User: The target is a protein annotated as similar to phosphopantothenoylcysteine decarboxylase, and the binder is an 80-residue minibinder.

Target: MEEPRKPENPNFTNLLIFATGSVATIKLPLLVQSLSEFDVNIRVIVSPSATRFLFAEDIQSIEKIAPIYRNEDEWAQPWARGDTVLHIELRKWAEVMLIAPLSANSLAAMAAGMCPGLGLSVVRAWDTTMRKKILVAPAMNTQMWLHPLTAQQLDVLRSWGWVKILDPVAKLLACGDLGVGGMMEVTDIIAEVIKEVELVKMNDV

Starting design: GARSERLEIVLDMVEYHNIDPNEMLALLREHGGDIDFSGIEVRPAPGNIDPKVKRFAARFAAKLSVEDQRELVRELEAAR

The two are predicted to dock like this:
């Protein structure tokens, strides 16, 4: 018997989490669970590719904490006059957005202004007044990370002023080589998100 | 040459989650297809990978073609 999810608290900051297709998506349940210990309301978007890295029990564990949205939810019911579009509802609700992981493919789409699917539609419709931040945690293999397009596309995101890059990590691999492009450690992502949540609280009037 | 999407995912898991090559070889032997391991040394795994990472690595290893399994073995042997 499952207990109902707690209602959102109007005194908490609204945090939208978007996970894209990377092996780092395996860490999404831990990320959501850890962030839920803070004064935030959480909603989660998963891309079709991200779902490949989540077992059914992972989805269930996240849903105990936060609603999960998928591309098909944008048109799950007939649209009527006065209904809002889901990606507009989500961008209005969100005070901070975290994209973790941001895959190489989603980075390219985001930098190009392409919005195939719900999460990137939220990004494309984002409030660009500089008061709301999108934090992105790129995650890709070493060759993709070192590719010149990655740096160029990240520079595009940086140029917007409302996107903060949570830098990937370098680590010594079991083979002895230095691997780069792995997602920032979950504990560090949490610290960066909560720093932004606190800034939002200080400016909330 | 071009690698299959499934092989790329397994290689990405080995890199991102720092899976020991001997542990990945053991998983491939247990969950892979009809590749002959008789000439391949599979040493004891020295570390403890996250059980969830292990489940995903096994899931994707079970889906590899024989050709992809041979390439994965070559990559893992070179890495140890």
């Amino acid at each position: 018997m499952e207990e109902p999810r707690k209602p959102e608290n109007p005194n908490f900051t609204n945090l939208l989490i978007f996970a894209t297709g990377s092996v780092a998506t395996i860490k999404l349940p831990l990320l959501v669970q850890s962030l839920s210990e803070f004064d935030v309301n959480i909603r989660v978007i998963v891309s079709p590719s991200a779902t490949r890295f989540l077992f059914a029990e992972d989805i269930q564990s996240i849903e105990k904490i936060a609603p999960i949205y998928r591309n098909e939810d944008e048109w799950a019911q007939p649209w009527a006059r006065g209904d809002t579009v889901l990606h507009i509802e989500l961008r209005k609700w969100a005070e901070v957005m975290l994209i973790a992981p941001l895959s190489a493919n989603s980075l390219a789409a985001m930098a190009a202004g392409m919005c195939p699917g719900l999460g990137l539609s939220v990004v494309r419709a984002w409030d660009t007044t500089m008061r709301k931040k999108i934090l992105v945690a790129p995650a890709m293999n070493t060759q993709m990370w070192l590719h010149p397009l990655t740096a160029q596309q990240l520079d595009v995101l940086r140029s917007w002023g409302w996107v903060k890059i949570l830098d990937p990590v370098a680590k010594l691999l079991a083979c002895g080589d230095l691997g780069v492009g792995g997602m920032m450690e979950v504990t560090d992502i949490i610290a960066e998100v909560i720093k932004e949540v606190e800034l939002v609280k200080m400016n909330d009037v | 040459g071009a690698r299959s999407e499934r092989l790329e995912i397994v290689l990405d898991m080995v890199e991102y989650h720092n899976i020991d090559p001997n542990e990945m070889l053991a998983l491939l032997r247990e969950h892979g297809g009809d590749i002959d391991f008789s000439g391949i040394e599979v040493r004891p795994a020295p570390g403890n990978i996250d059980p969830k990472v292990k489940r995903f690595a096994a899931r994707f290893a079970a889906k590899l073609s024989v050709e992809d399994q041979r390439e994965l073995v070559r990559e893992l042997e070179a890495a140890r």

Where do they meet?

Expert: The binder's first helix lies against target V23, N141 and L173. Its third helix covers a hydrophobic patch formed by target I26, F53 and F55, bordered by the charged R52, E57 and D58. All structures and binding outcomes here are predicted from models, not measured.

User: What happens with R to Y at position 55 and A to R at position 79 of the binder?

Expert: Computed binding goes down sharply, and the variant cannot be placed reliably on the target. Binder R55 originally rests on target F55 and pairs with E57, a salt bridge tyrosine cannot form, while binder A79 only grazes target A174 and C175. Either the lost charge or the added bulk could be responsible.

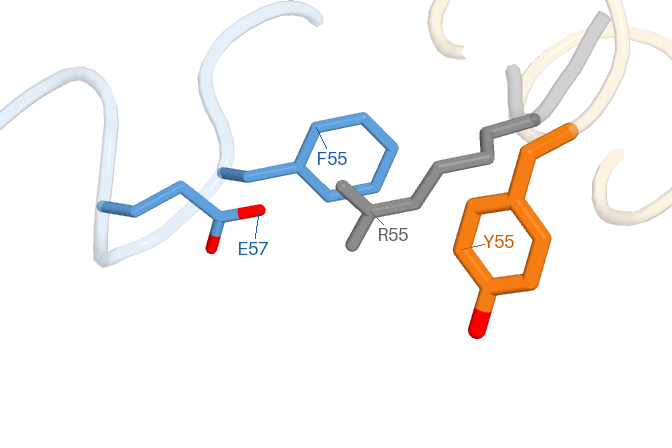
R to Y at position 55, overlaid on the earlier pose, with the old side chain gray, the new one orange, and target F55 and E57 blue. Each close-up shows one of several predicted models, with close polar atoms joined by dashes; some don't hold up in repeat predictions, and the text doesn't count them.

User: And D to L at position 12 with R to S at position 55?

Expert: This variant comes out far behind the start in the prediction, with no dependable pose. Leucine cannot make binder D12's hydrogen bond to target N141, and serine lacks the charge to pair with target E57. Both losses may contribute.

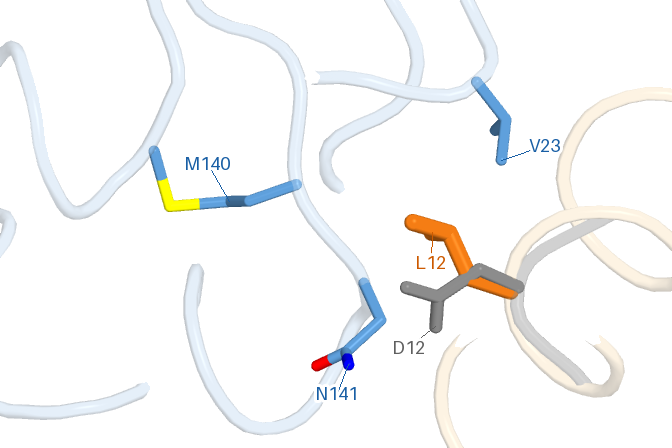
D to L at position 12, overlaid on the earlier pose beside target V23 and N141.

User: What about M to F at position 13 and Y to E at position 16?

Expert: The pair is predicted to bind far more weakly, so the start remains the best design so far. Binder M13 and Y16 both lie against target V23, and Y16 also meets G182. The variant's placement is too uncertain to show which substitution is at fault.

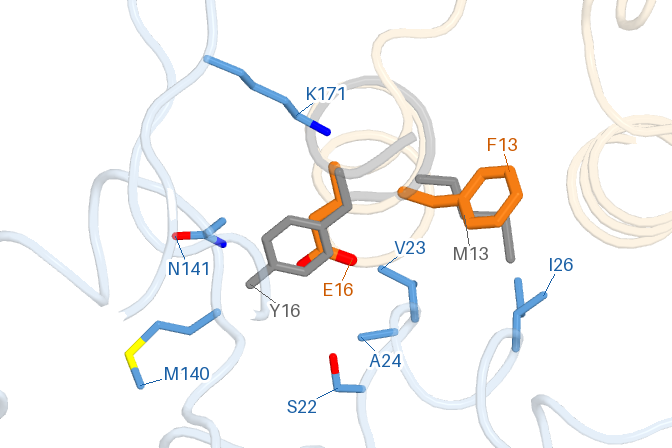
M to F at position 13 and Y to E at position 16, overlaid on the earlier pose near target V23, I26 and K171.

User: How does R to E at position 6 fare?

Expert: It is predicted to bind much more tightly and becomes the best design so far. Binder R6 has no lasting target contact, whereas E6 forms a salt bridge with target R52. Replacing a positive charge with a negative one near that arginine probably explains the gain. Binder F60 also settles against target R52, while binder P21 leaves target A174.

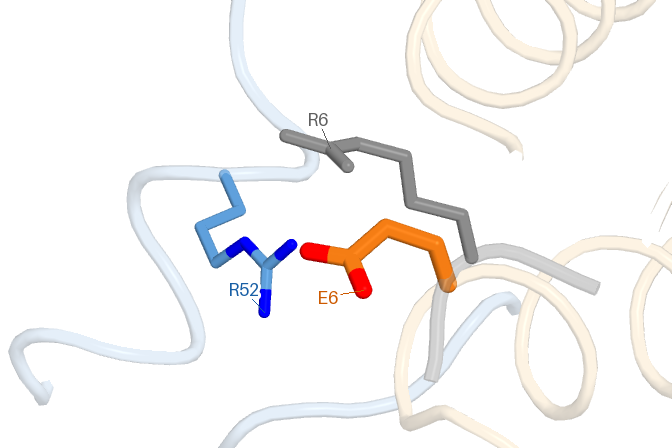
R to E at position 6, with target R52.

User: What about E to Q at position 8 with Y to E at position 16?

Expert: Computed binding goes up, and both substitutions are carried forward. Binder E16 keeps tyrosine's contacts with target V23, A24, G182 and the K171 backbone, gives up K27, and gains a hydrogen bond to the M183 backbone. Binder Q8 just brushes target N141, where E8 has no steady partner. Position 16 seems the likelier contributor, though neither substitution is isolated. The gain comes despite binder E6 losing its salt bridge.

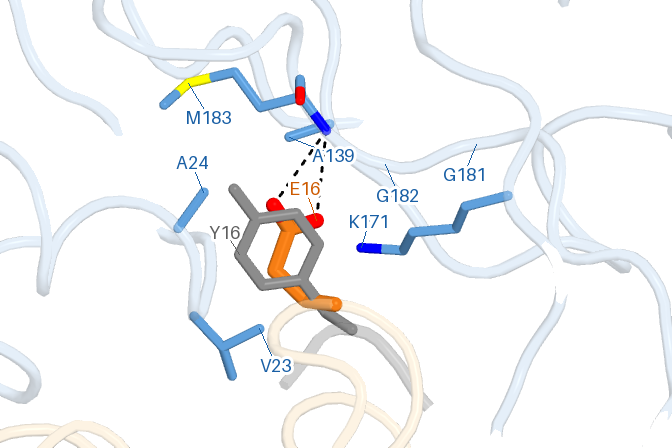
Y to E at position 16, with target V23, A24, K171, G182 and M183.

User: And H to F at position 17 with R to K at position 59?

Expert: This variant comes out ahead in the prediction and is now the best design so far. Binder F17 trades histidine's hydrogen bond to the target V23 backbone for packing on V23, while staying against I26 and K27. A nonpolar ring plausibly suits that surface. Binder K59 stays on target F55 and adds a hydrogen bond to the R52 backbone. Salt bridges also form from binder E6 and E16 to target R52 and K27, respectively, so the gain has several possible sources.

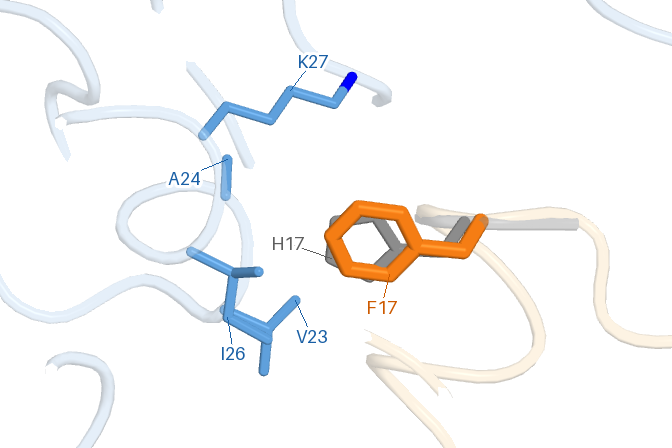
H to F at position 17, with target V23, I26 and K27.

User: What do D to Q at position 12 and E to R at position 16 do?

Expert: They are predicted to impair binding severely. Binder Q12 loses the hydrogen bond to target N141 and hardly reaches V23. Binder R16 finds the target M140 backbone but loses the bonds to K27 and M183. A positive charge near target K27 may add to the cost.

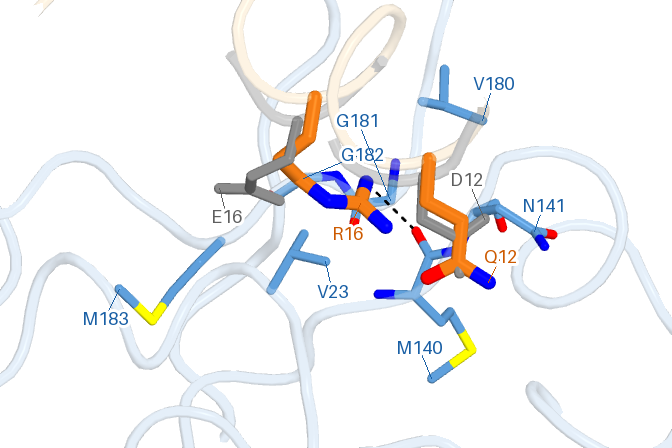
D to Q at position 12 and E to R at position 16, with target V23, M140, N141 and M183.

User: What if position 59 goes back, K to R?

Expert: Predicted binding is essentially unchanged, and K59 stays. Arginine still lies on target F55 but lacks the hydrogen bond to the R52 backbone. That suggests the bond matters little, and that binder F17 supplies the gain in the earlier pair.

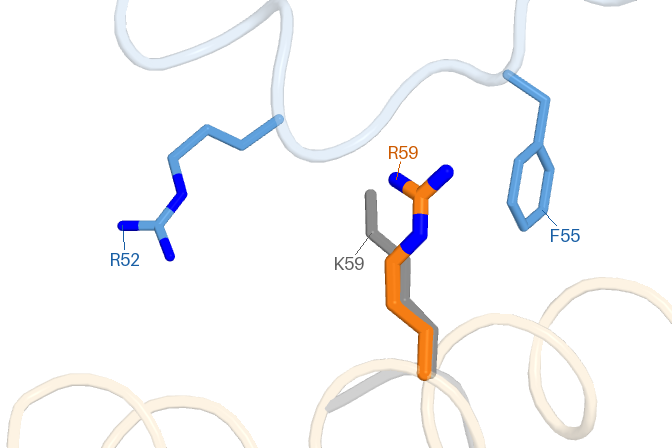
K to R at position 59, with target R52 and F55.

User: How about E to H at position 15 and F to S at position 17?

Expert: Computed binding drops steeply. Binder E15 hydrogen-bonds to both the side chain and backbone of target T142 and leans on L173. H15 loses the T142 backbone bond and the L173 contact, though it reaches the target V180 backbone. The small binder S17 abandons target V23, I26 and K27. Both positions probably share the cost.

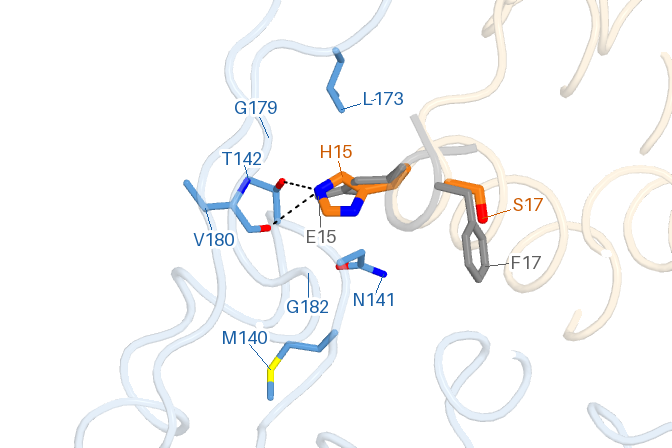
E to H at position 15 and F to S at position 17, with target N141, T142, L173 and V180.

User: And M to I at position 13?

Expert: It comes out about level in the prediction, so M13 is kept. Isoleucine touches target V23 but no longer I26, suggesting that a medium-sized hydrophobic residue on V23 is enough.

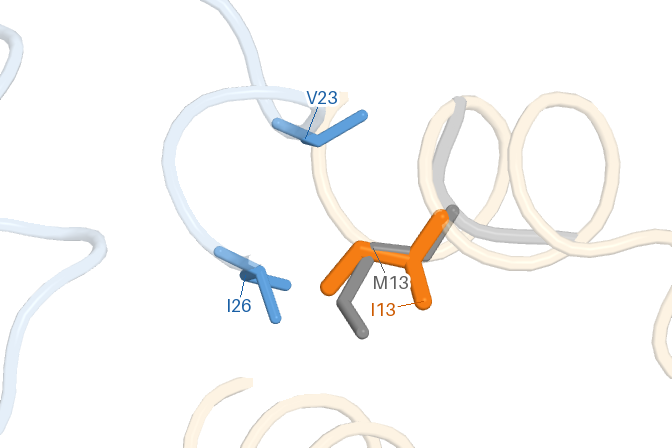
M to I at position 13, with target V23 and I26.

User: What about E to W at position 16 with R to V at position 55?

Expert: This variant is predicted to bind far worse. Binder W16 spreads over target S22, V23, A24, A139 and M140 but loses glutamate's bonds to K27 and M183. Binder V55 keeps target F55 without the bridge to E57. Binder D12, M13 and F17 each lose some packing too, so the large ring may be displacing its neighbors.

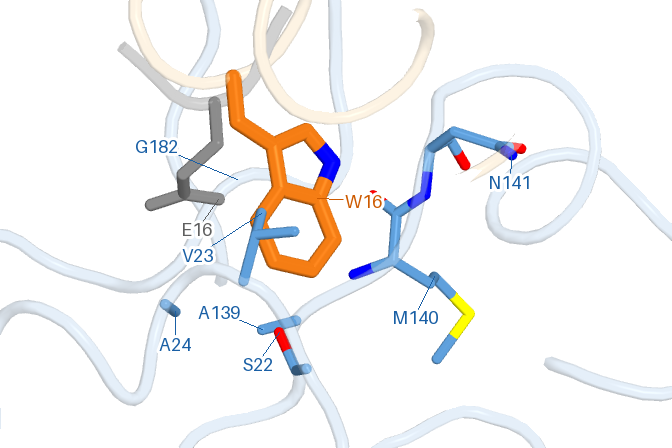
E to W at position 16, with target S22, V23, A24, A139 and M140.

User: What does M to F at position 13 do alone?

Expert: It is predicted to bind more weakly. The ring keeps methionine's contacts with target V23 and I26 and adds F53, while binder K52 loses its packing against target D58. These contacts do not clearly explain the decline; phenylalanine may be too bulky here.

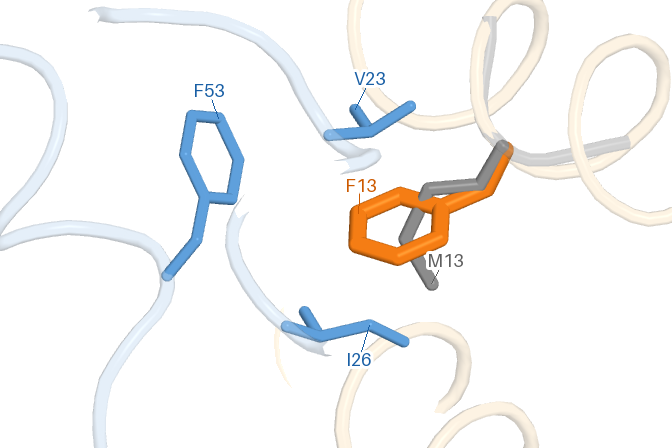
M to F at position 13, with target V23, I26 and F53.

User: And E to R at position 15 with F to L at position 60?

Expert: The pair falls far behind in the prediction. Binder R15 retains only target L173, losing glutamate's hydrogen bonds, and the smaller L60 no longer reaches target F53. Binder E6 and D12 also lose their bonds to target R52 and N141, respectively. Both contact helices appear to suffer.

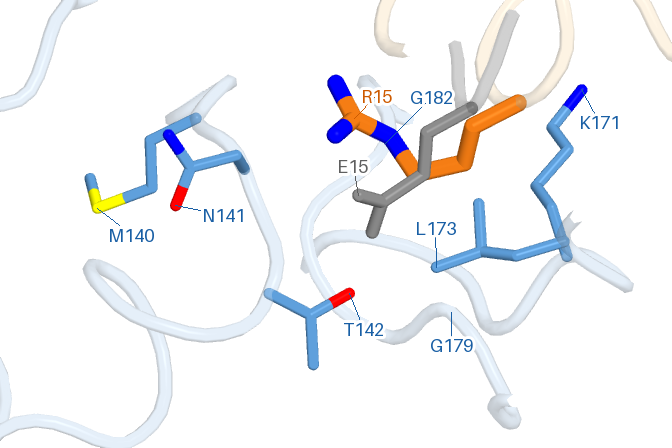
E to R at position 15, with target N141, T142, K171 and L173.

User: How do E to M at position 5 and K to L at position 52 fare?

Expert: Computed binding goes down. Binder M5 merely skims target R52, where E5 forms a salt bridge. Binder L52 adds contact with target F55 but cannot make lysine's bridge to D58. Extra packing apparently does not make up for the lost charge pairs.

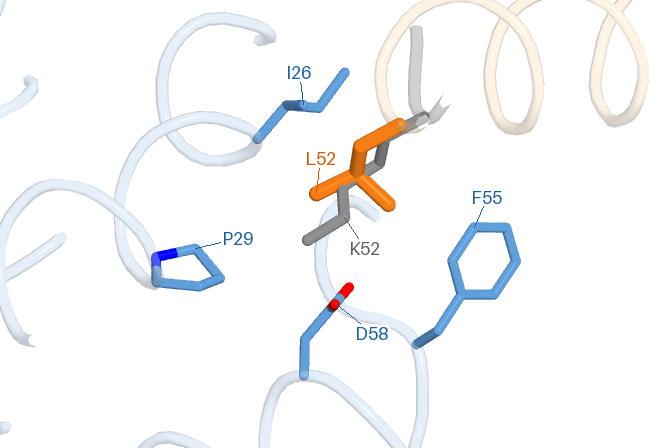
K to L at position 52, with target I26, F55 and D58.

User: What about E to R at position 16 with F to L at position 56?

Expert: Together they are predicted to impair binding greatly. Binder R16 again loses the bonds to target K27 and M183, this time reaching the V180 backbone. Binder L56 keeps target I26, F53 and F55 but loses L54.

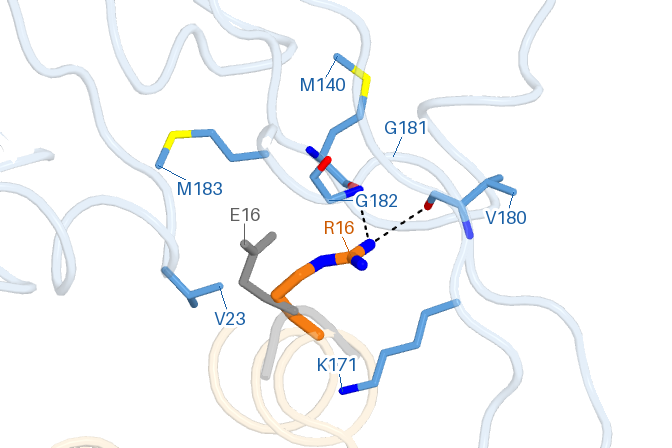
E to R at position 16, with target V23, V180, G182 and M183.

User: And F to L at position 56 by itself?

Expert: Computed binding holds about steady, and F56 stays. Leucine again covers the hydrophobic patch except target L54, which points to binder R16 as the main problem in the previous pair. The bridge from binder E16 to target K27 also disappears here at little cost, so losing it probably cannot explain arginine's effect alone.

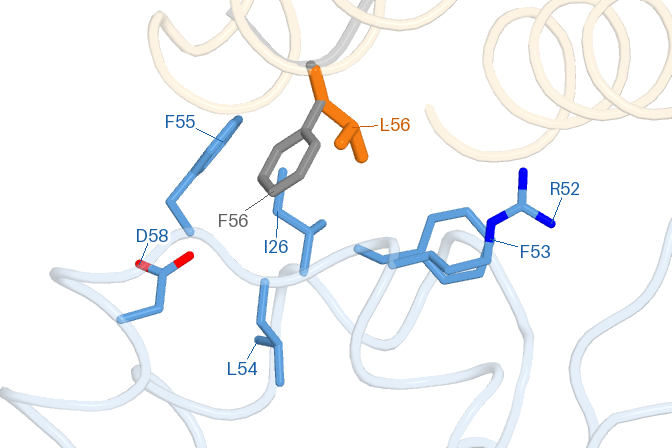
F to L at position 56, with target I26, F53, L54 and F55.

User: Which design is best overall?

Expert: It combines R to E at position 6, E to Q at position 8, Y to E at position 16, H to F at position 17 and R to K at position 59. It is predicted to bind far more tightly than the start, with a confidently modeled interface.

Final design: GARSEELQIVLDMVEEFNIDPNEMLALLREHGGDIDFSGIEVRPAPGNIDPKVKRFAAKFAAKLSVEDQRELVRELEAAR

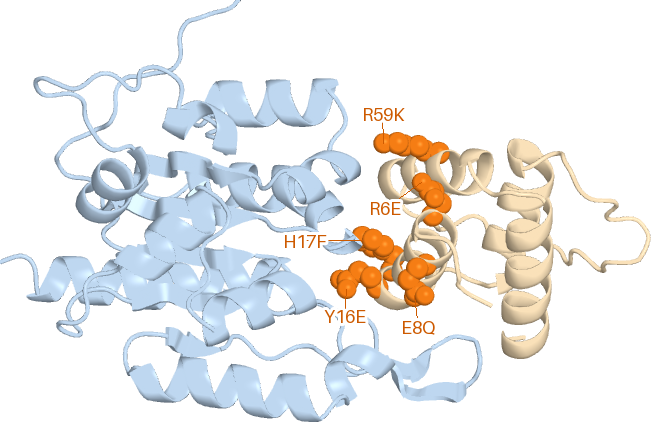
The final complex, with the target pale blue, the binder pale orange, and side chains that differ from the start as orange spheres.

User: What does this target want from a binder?

Expert: The predictions favor a hydrophobic center edged by complementary charges. On the binder's first helix, the clearest preference is glutamate at position 6, facing target R52. Position 17 favors phenylalanine against target V23 and I26, and position 13 favors methionine or isoleucine over phenylalanine. Binder D12, E15 and E16 supply acidic side chains that hydrogen-bond to target N141, T142 and M183, respectively, though their evidence comes from paired substitutions.

On the third helix, position 56 accepts phenylalanine or leucine, and position 59 lysine or arginine. Paired substitutions also suggest keeping binder F60 on target F53, along with the salt bridges from binder E5, K52 and R55 to target R52, D58 and E57, respectively.

The predictions disfavor arginine at position 16, and every variant replacing binder D12, E15 or R55 falls far behind. Larger rings deserve caution too: F13 and W16 touch new target residues, yet the variants carrying them are predicted to bind more weakly.